User: How does the starting design sit on its target?

Model: The target is a peptidase A2 domain-containing protein from a Cloacimonadota bacterium, possibly just one domain of it.

Target sequence: MTVEGYIHQDGTPFIDVLLEIPNFRIRRKVSFLIDTGSPVTILSERDARKLKLNFKKMKIADDAIMGLGGFAETYVLQDVRLHFISNGHMIDLSLHNLFVSKAVTQDEDIINQIPSLLGRDVLRNFMLLFDEKKGTVSLQKTAQ

Starting minibinder: SDRELQREARRLADDATDRESQREALRELREIIRAGRFDESLLNAVEFLALAEPDDPEAQRQFRQVARNIEEQLAR

The two are predicted to dock like this:
């Protein structure tokens, strides 16, 4: 079963996911950068704002999970669901921790440039096929 | 399918985040379908809209109807 992503003009692979956060009554499409370099999946401040998430109601992560400088605060949303939709079928995954990054800057141009990242905590459930020459990217989940 | 339609479909799904934008997205979708411009990427975008938490329950019902219409036409 294959879920198709898309490649941005600069060659960066993305995939659309229906993100469900039951505790906040959220079920919305989010576009994630497919990032094999990230151990965890991260919702950007840009996307958190689009979802109208209230940072004051989110739990603060205990440690800096990113390992990348530049984030002032990292939050966590627990027990979220990711729905990958393809050809009338849906692959549903539970994610125990979804991290949410909040930048120190209030510069909206900077905030809007930082995408959400789909990390290895999710990607390990799939075989990633990335063919930049053909302009295709997909996630495949095989039955046994 | 046409890369232009794929980008248009994604933008429609990204932009339809409140009652007014959902109604506008429905109008645009119906125009695209009337013009015979539909494929699996358009169906996929409409499926996201149909499954989203409703800001306008009537718009969500209509997105489901549009998704069924596209599915039926693609099956032909």
């Amino acid at each position: 079963m294959t879920v198709e992503g898309y490649i941005h003009q600069d060659g960066t692979p993305f995939i659309d996911v229906l993100l469900e956060i039951p505790n906040f009554r959220i079920r919305r499409k989010v576009s994630f950068l497919i990032d094999t370099g990230s151990p965890v999946t991260i919702l950007s401040e840009r996307d958190a704002r689009k979802l109208k998430l209230n940072f004051k109601k989110m739990k603060i992560a205990d440690d800096a999970i990113m390992g990348l400088g530049g984030f002032a605060e990292t939050y966590v949303l627990q027990d979220v669901r990711l729905h990958f939709i393809s050809n009338g079928h849906m692959i549903d995954l539970s994610l125990h921790n979804l991290f949410v990054s909040k930048a120190v800057t209030q510069d909206e141009d900077i905030i809007n440039q930082i995408p959400s990242l789909l990390g290895r905590d999710v990607l390990r459930n799939f075989m990633l096929l990335f063919d930049e020459k053909k302009g295709t990217v997909s996630l495949q989940k095989t039955a046994q | 399918s046409d890369r232009e339609l794929q980008r248009e479909a994604r933008r429609l799904a990204d932009d339809a985040t409140d009652r007014e934008s959902q109604r506008e997205a429905l109008r645009e979708l119906r125009e695209i379908i009337r013009a015979g411009r539909f494929d699996e990427s358009l169906l996929n975008a409409v499926e996201f809209l149909a499954l989203a938490e409703p800001d306008d329950p009537e718009a969500q019902r209509q997105f489901r109807q549009v998704a069924r219409n596209i599915e039926e036409q693609l099956a032909r």

The binder lies mostly against the target's strands. On its third helix, Phe48 rests on the target's Asp16, Val17, Leu18, Lys29 and Ile85, flanked by binder residues Glu47 and Leu51. Its Glu53 and Asp55 form salt bridges with the target's Arg27 and Arg28. From its first helix, Arg10 meets the target's Tyr6, while Ala13 and Asp14 meet the target's Lys29. Everything here is an in silico prediction, with structures and binding outcomes alike computed rather than measured.

User: What does p.Ala59Val, in the binder's fourth helix, do?

Model: Predicted affinity is higher, so this becomes the best design so far. Neither side chain keeps contact with the target, so the effect is probably indirect. Elsewhere, binder Thr17 now leans on the target's Arg28, and binder Asn44 hydrogen-bonds to the target's Ile85 backbone. The binder's Glu53 now pairs with the target's Arg28, and its Asp55 with Arg27.

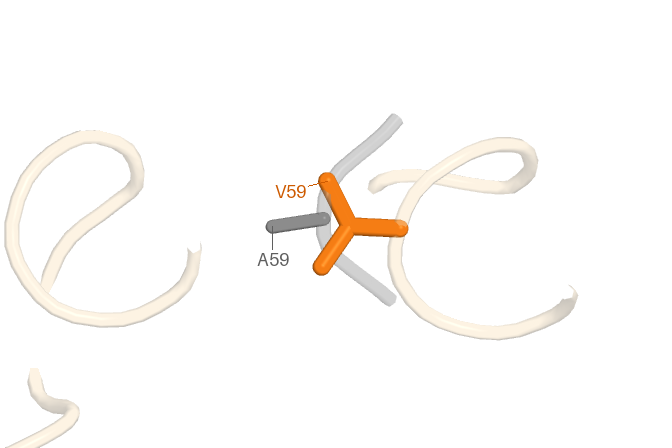
The p.Ala59Val site, with no target residue near enough to draw; close-ups show old side chains in gray, new ones in orange and target residues in blue. Each close-up shows one of several predicted models, with close polar atoms joined by dashes; the text follows the consensus of the predictions, so the two can differ.

User: With Val59 kept, what about p.Arg10Asn/p.Leu51Tyr/p.Asp55Asn/p.Gln60Leu?

Model: Predicted affinity is much lower. Binder position 10 leaves the target's Tyr6, and neutral Asn55 loses the salt bridge to the target's Arg27. Tyr51 trades the target's Ile85 for Leu18 and Met90, while Leu60 makes no lasting contact. The lost charge pair may matter, but the mutations cannot be separated.

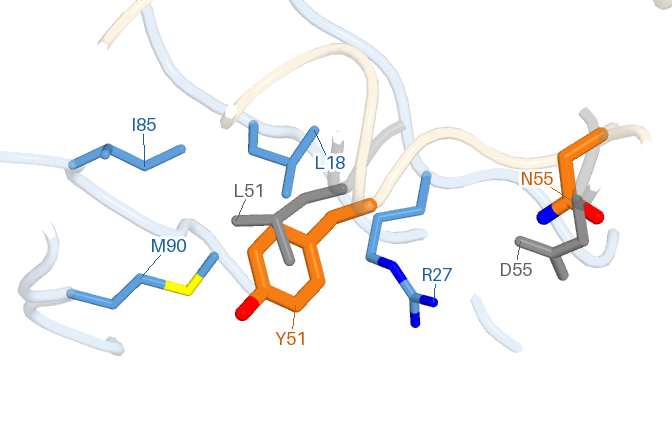
Close-up of p.Leu51Tyr/p.Asp55Asn with the target's Leu18, Arg27, Ile85 and Met90.

User: And p.Thr17Ser/p.Glu47Ala/p.Leu51Ala/p.Glu53Ala?

Model: This variant has far lower predicted affinity. Every side chain shrinks. Ser17 only grazes the target's Arg28, Ala47 loses the hydrogen bond to its Gly88 backbone, Ala51 no longer reaches its Ile85, and Ala53 cannot pair with its Arg28. Together they probably leave the interface too sparsely filled.

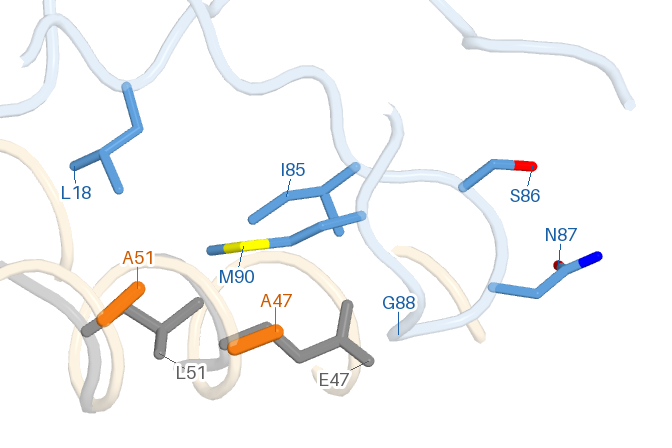
Close-up of p.Glu47Ala/p.Leu51Ala beside the target's Leu18, Ile85, Gly88 and Met90.

User: How does p.Arg10Met/p.Ala13Gly/p.Leu51Tyr/p.Glu53Asp fare?

Model: Its predicted affinity is much lower. Met10 loses the target's Tyr6, Gly13 hardly reaches its Lys29, and Tyr51 moves from its Ile85 to Met90. Asp53 keeps the negative charge but, being shorter, only brushes the target's Arg27 and Arg28. No single loss can be blamed.

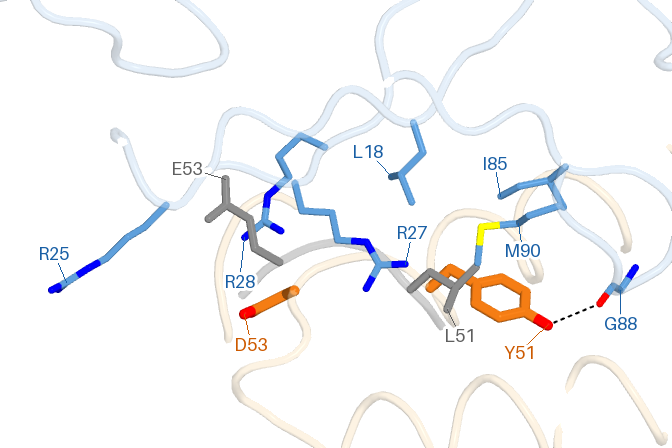
Close-up of p.Leu51Tyr/p.Glu53Asp near the target's Arg27, Arg28, Ile85 and Met90.

User: What about p.Asp14Tyr alone, in the first helix?

Model: Predicted affinity is far lower, and the model finds no reliable placement for the binder. Asp14 forms a salt bridge with the target's Lys29, which a bulky, neutral tyrosine cannot reproduce. Either charge or size could be responsible.

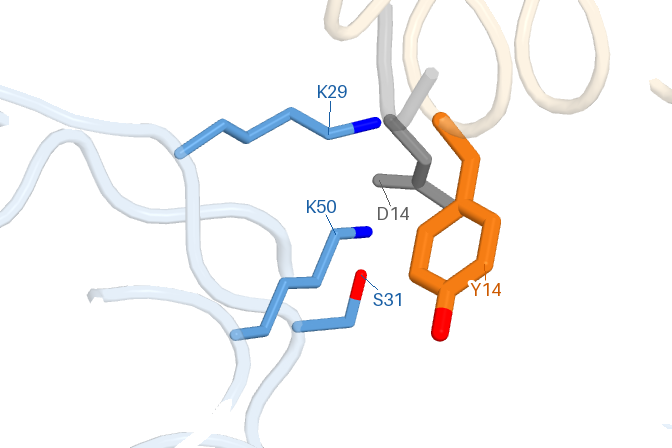
Close-up of p.Asp14Tyr with the target's Lys29, Ser31 and Lys50.

User: What happens with p.Ala13Gly/p.Phe48Leu/p.Glu53Asp/p.Asp55Gly?

Model: The variant comes out much lower in predicted affinity. Its docking is too uncertain to read new contacts. The replaced residues touch the target's Lys29, the patch around its Leu18, and its Arg27 and Arg28. The glycines could also loosen the binder's helix and loop.

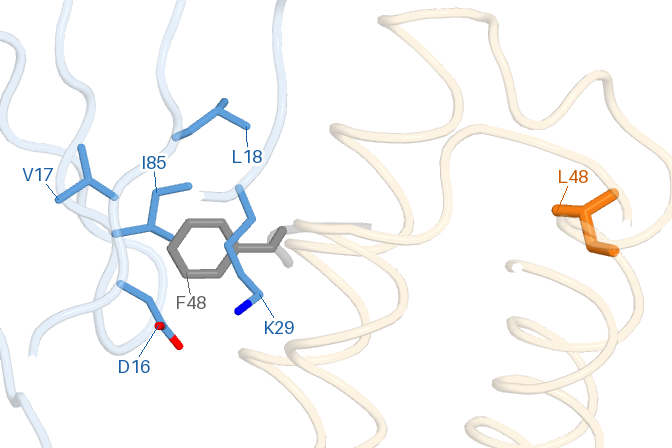
Close-up of p.Phe48Leu, laid onto the earlier design's pose, with the target's Asp16, Val17, Leu18, Lys29 and Ile85.

User: And p.Asp14Asn?

Model: Predicted affinity is again far lower. Asparagine is about the size of aspartate and still hydrogen-bonds to the target's Lys29, but the salt bridge is gone, as are the contacts made by binder Thr17 and Asn44. Taken with the tyrosine result, this suggests that the negative charge itself matters.

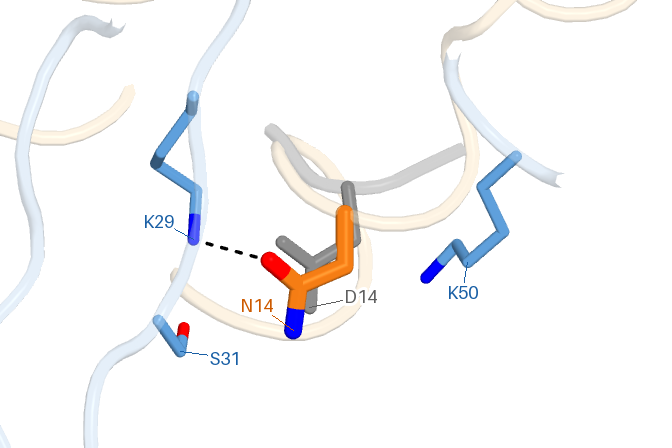
Close-up of p.Asp14Asn with the target's Lys29, Ser31 and Lys50.

User: What does p.Glu40Arg, in the third helix, do?

Model: It lowers predicted affinity, though less severely. Glu40 only skims the target's Asn87, whereas Arg40 hydrogen-bonds to it. However, the binder's Thr17, Asn44 and Glu53 lose their contacts with the target's Arg28, Ile85 and Ile26, respectively. The new bond apparently does not make up for them.

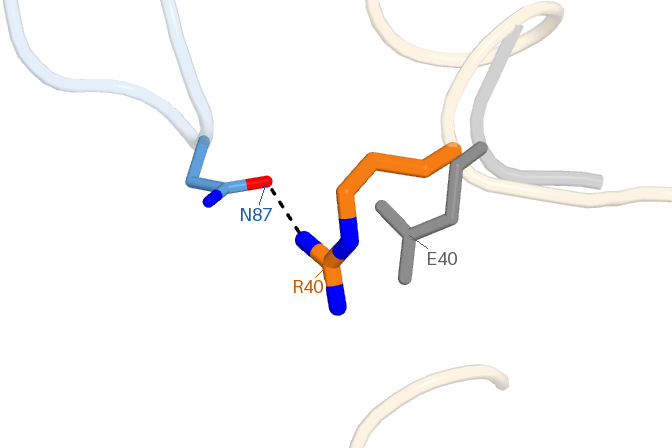
Close-up of p.Glu40Arg with the target's Asn87.

User: What about p.Gln22Leu, in the second helix?

Model: Much lower affinity is predicted. Neither residue stays in touch with the target. Some contacts shift elsewhere, including the loss of binder Asn44's hydrogen bond, but they do not clearly explain so large a drop.

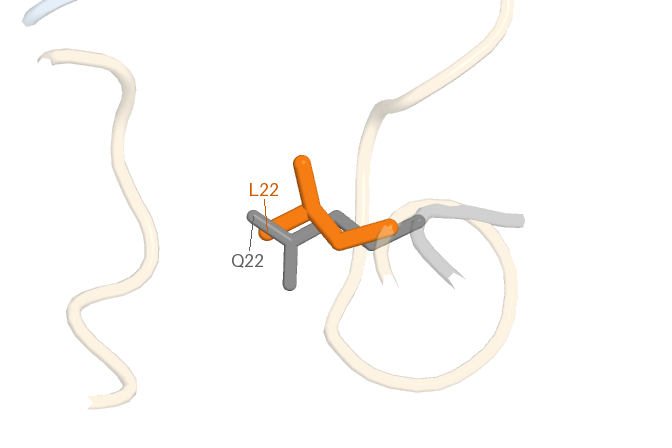
The p.Gln22Leu site, with no target residue near enough to draw.

User: How about p.Thr17Ile/p.Glu40Leu/p.Phe48Leu/p.Leu51Phe?

Model: Predicted affinity falls a long way. Ile17 and Leu40 roughly preserve the old contacts. Leu48 keeps the target's Leu18, Lys29 and Ile85 but loses Asp16 and Val17, while Phe51 adds the target's Met90. Binder Asn44 loses its hydrogen bond. Moving the aromatic ring along the helix may fit the surface less well, though no mutation is isolated.

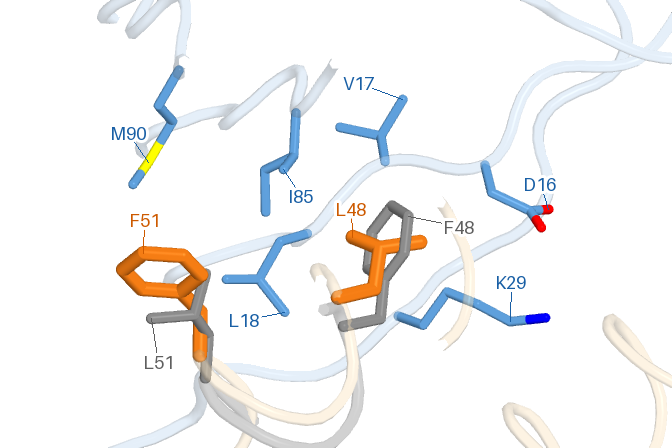
Close-up of p.Phe48Leu/p.Leu51Phe with the target's Asp16, Val17, Leu18, Lys29, Ile85 and Met90.

User: And p.Pro54Arg, in the loop after the third helix?

Model: Here predicted affinity is far lower. Pro54 has no lasting target contact, and Arg54 just brushes the target's Arg25 and Arg27. Contacts from binder Thr17 and Asn44 disappear. Losing proline's rigidity or bringing like charges together may be costly in this particular arrangement.

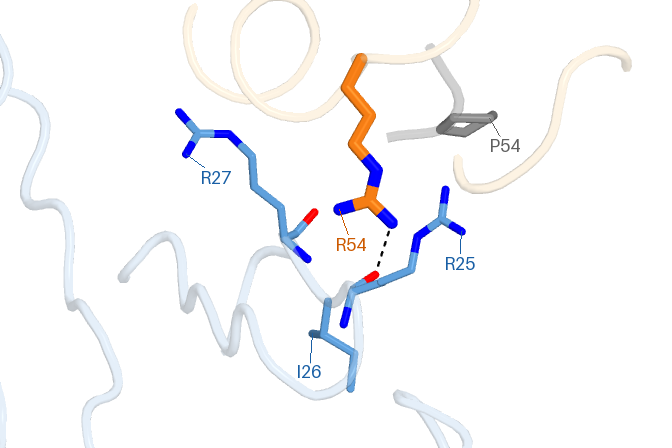
Close-up of p.Pro54Arg, with the old binder laid onto the new pose, beside the target's Arg25, Ile26 and Arg27.

User: What comes of p.Ala13Glu/p.Asp14Leu/p.Glu53Asp/p.Asp55Ser?

Model: Predicted affinity is much lower, with no dependable model of the complex. The variant removes the acids paired with the target's Lys29 and Arg27 and shortens the one paired with its Arg28. Binder Glu13 adds a charge next to position 14 but does not rescue the combination.

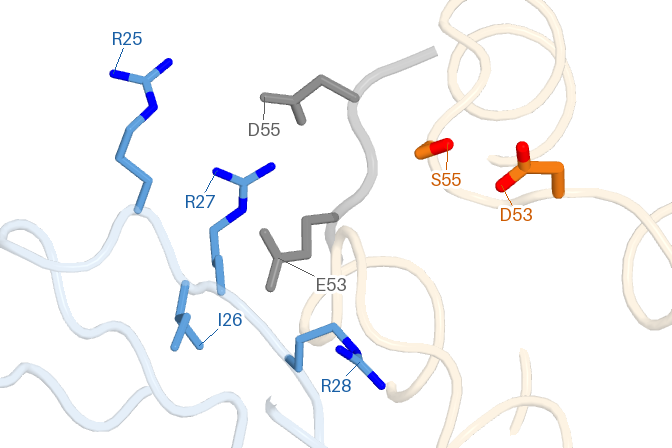
Close-up of p.Glu53Asp/p.Asp55Ser, laid onto the earlier design's pose, with the target's Arg25, Ile26, Arg27 and Arg28.

User: And p.Asn44Tyr/p.Phe48Tyr/p.Ala52Glu/p.Glu53Arg?

Model: This combination is far lower in predicted affinity, and the binder's position is uncertain. Tyr44 replaces a small hydrogen-bonding residue beside the target's Ile85, and Tyr48 brings a hydroxyl to a largely nonpolar patch. Glu52 and Arg53 put new charges by the target's Arg27 and Arg28. Crowding or repulsion is plausible.

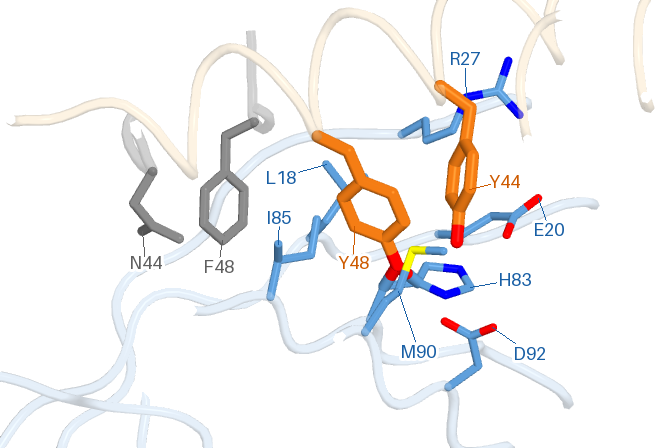
Close-up of p.Phe48Tyr/p.Asn44Tyr near the target's Leu18, His83, Ile85 and Met90.

User: What about p.Glu40Asp/p.Asn44Arg/p.Glu47Asp/p.Glu53Ile?

Model: Predicted affinity drops steeply, and no trustworthy docking emerges. The binder's Asn44 and Glu47 hydrogen-bond to the target's backbone at Ile85 and Gly88, and such bonds depend on side-chain length, which both mutations alter. Asp40 is also shorter, and Ile53 cannot form a salt bridge. Their separate contributions are unknown.

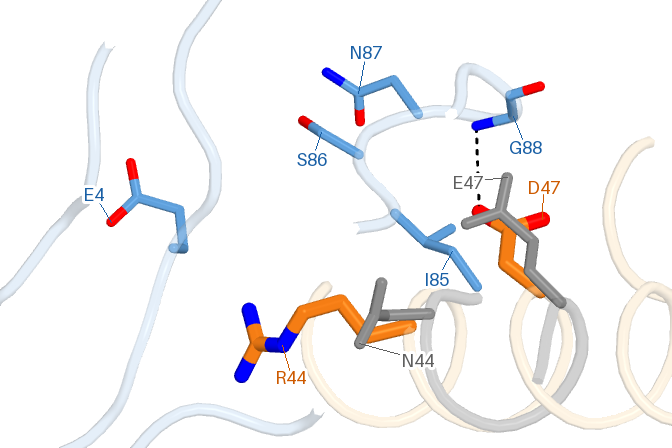
Close-up of p.Glu47Asp/p.Asn44Arg with the target's Ile85, Ser86, Asn87 and Gly88.

User: How does p.Glu40Asp/p.Asn44Asp/p.Phe48Tyr/p.Ala52Gly do?

Model: Much lower predicted affinity is the result. Tyr48 keeps the ring's packing and adds hydrogen bonds to the target's backbone at Asp16 and Ile85. Asp40 and Asp44 engage the target's Asn87, while Gly52 makes only glancing contact. However, the binder's Thr17 and Glu53 stop packing against the target's Arg28, and its Asp14 nears the like-charged target Asp16. Extra hydrogen bonds may not repay the cost of burying polar groups.

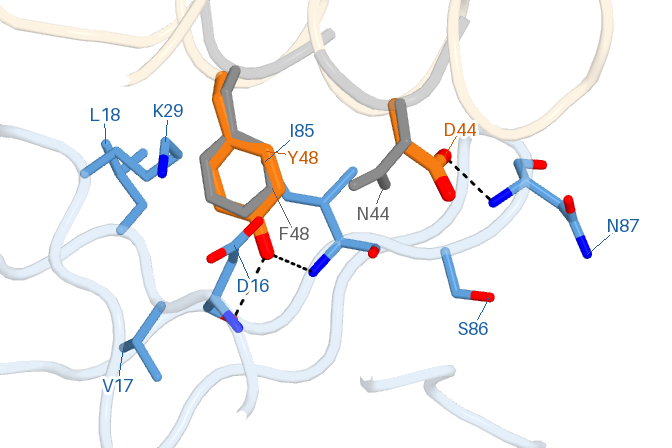
Close-up of p.Phe48Tyr/p.Asn44Asp with the target's Asp16, Leu18, Ile85 and Asn87.

User: And p.Leu26Ala/p.Phe48Leu/p.Glu53Ser/p.Pro54Arg?

Model: Predicted affinity is higher, making this the best design so far. The binder shifts on the target. Leu48 touches the target's Asp16, Val17, Lys29 and Ile85, Ser53 lets go, and Arg54 lies against the target's Arg27 despite their like charges. Position 26 remains off the interface. Binder Arg10 gains a salt bridge with the target's Asp16, while the binder's Ala13, Thr17 and Glu47 each give up an earlier interaction.

Leu48 appears in weaker variants and Arg54 alone is unfavorable, so the gain probably belongs to the combination and its new pose.

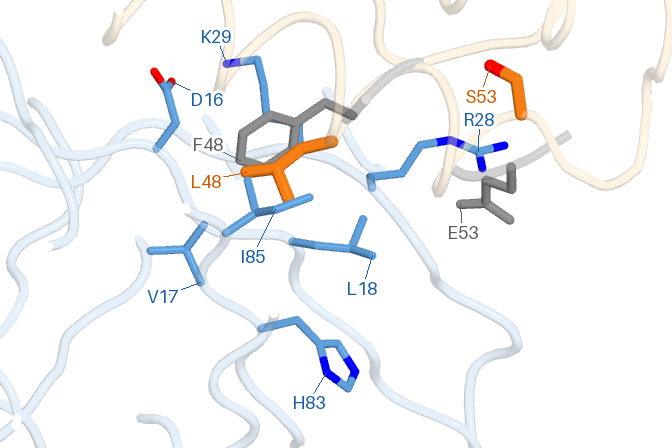
Close-up of p.Phe48Leu/p.Glu53Ser with the target's Asp16, Val17, Arg28, Lys29 and Ile85.

User: With those mutations kept, what does p.Ser41Lys do?

Model: Predicted affinity is far lower, and the model cannot place the binder with confidence. Ser41, in the third helix, lightly touches the target's Glu4, Gly5, Tyr6 and Asp16. Lysine might complement those acids, but there may be too little room for it.

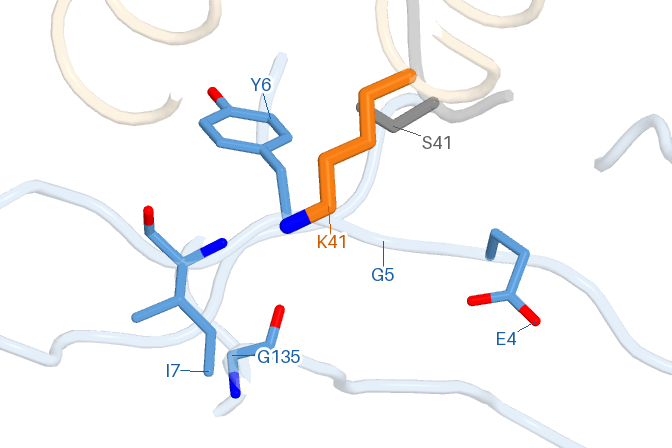
Close-up of p.Ser41Lys, laid onto the earlier design's pose, near the target's Glu4, Gly5 and Tyr6.

User: Which design is best overall?

Model: The one carrying p.Leu26Ala/p.Phe48Leu/p.Glu53Ser/p.Pro54Arg/p.Ala59Val. Its predicted affinity is much higher than the starting design's, and its interface is modelled with confidence.

Final sequence: SDRELQREARRLADDATDRESQREAARELREIIRAGRFDESLLNAVELLALASRDDPEVQRQFRQVARNIEEQLAR

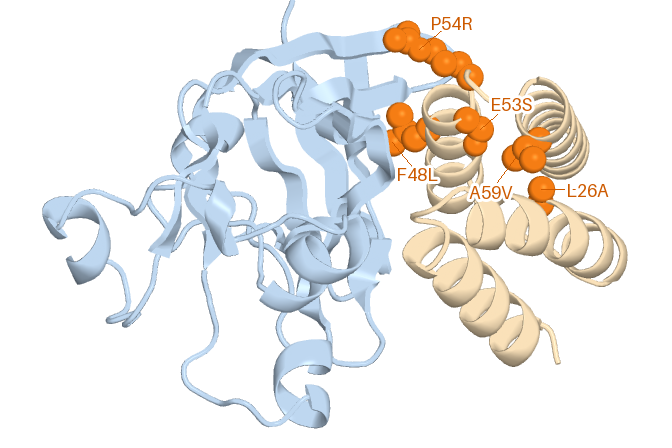
The final complex, with the target in pale blue, the binder in pale orange and side chains that differ from the start as orange spheres.

User: So what does this target want from a binder?

Model: The predictions favor a nonpolar center on the third helix. Binder Leu48 covers the target's Val17 and Ile85, Leu51 covers its Leu18 and Met90, and Ala45 and Leu49 support its Lys29. Alongside, binder Glu47 rests on the target's Ile85, and Asn44 hydrogen-bonds to that residue's backbone.

They also favor matched charges around this center. The clearest case is binder Asp14 with the target's Lys29. In the final pose, the binder's Arg10, Asp15 and Asp18 also pair with the target's Asp16, Lys50 and Lys52, respectively, and its Thr17 hydrogen-bonds with the target's Arg28 and Lys50.

They argue against a neutral residue at binder position 14, lysine at 41, arginine at 40 and leucine at 22. Tyrosine at 48 and aromatic rings at 51 also accompany lower predicted affinity, though only in combinations. Leu48, Ser53 and Arg54 are favored as a set with Ala26, so none should be assumed to help alone.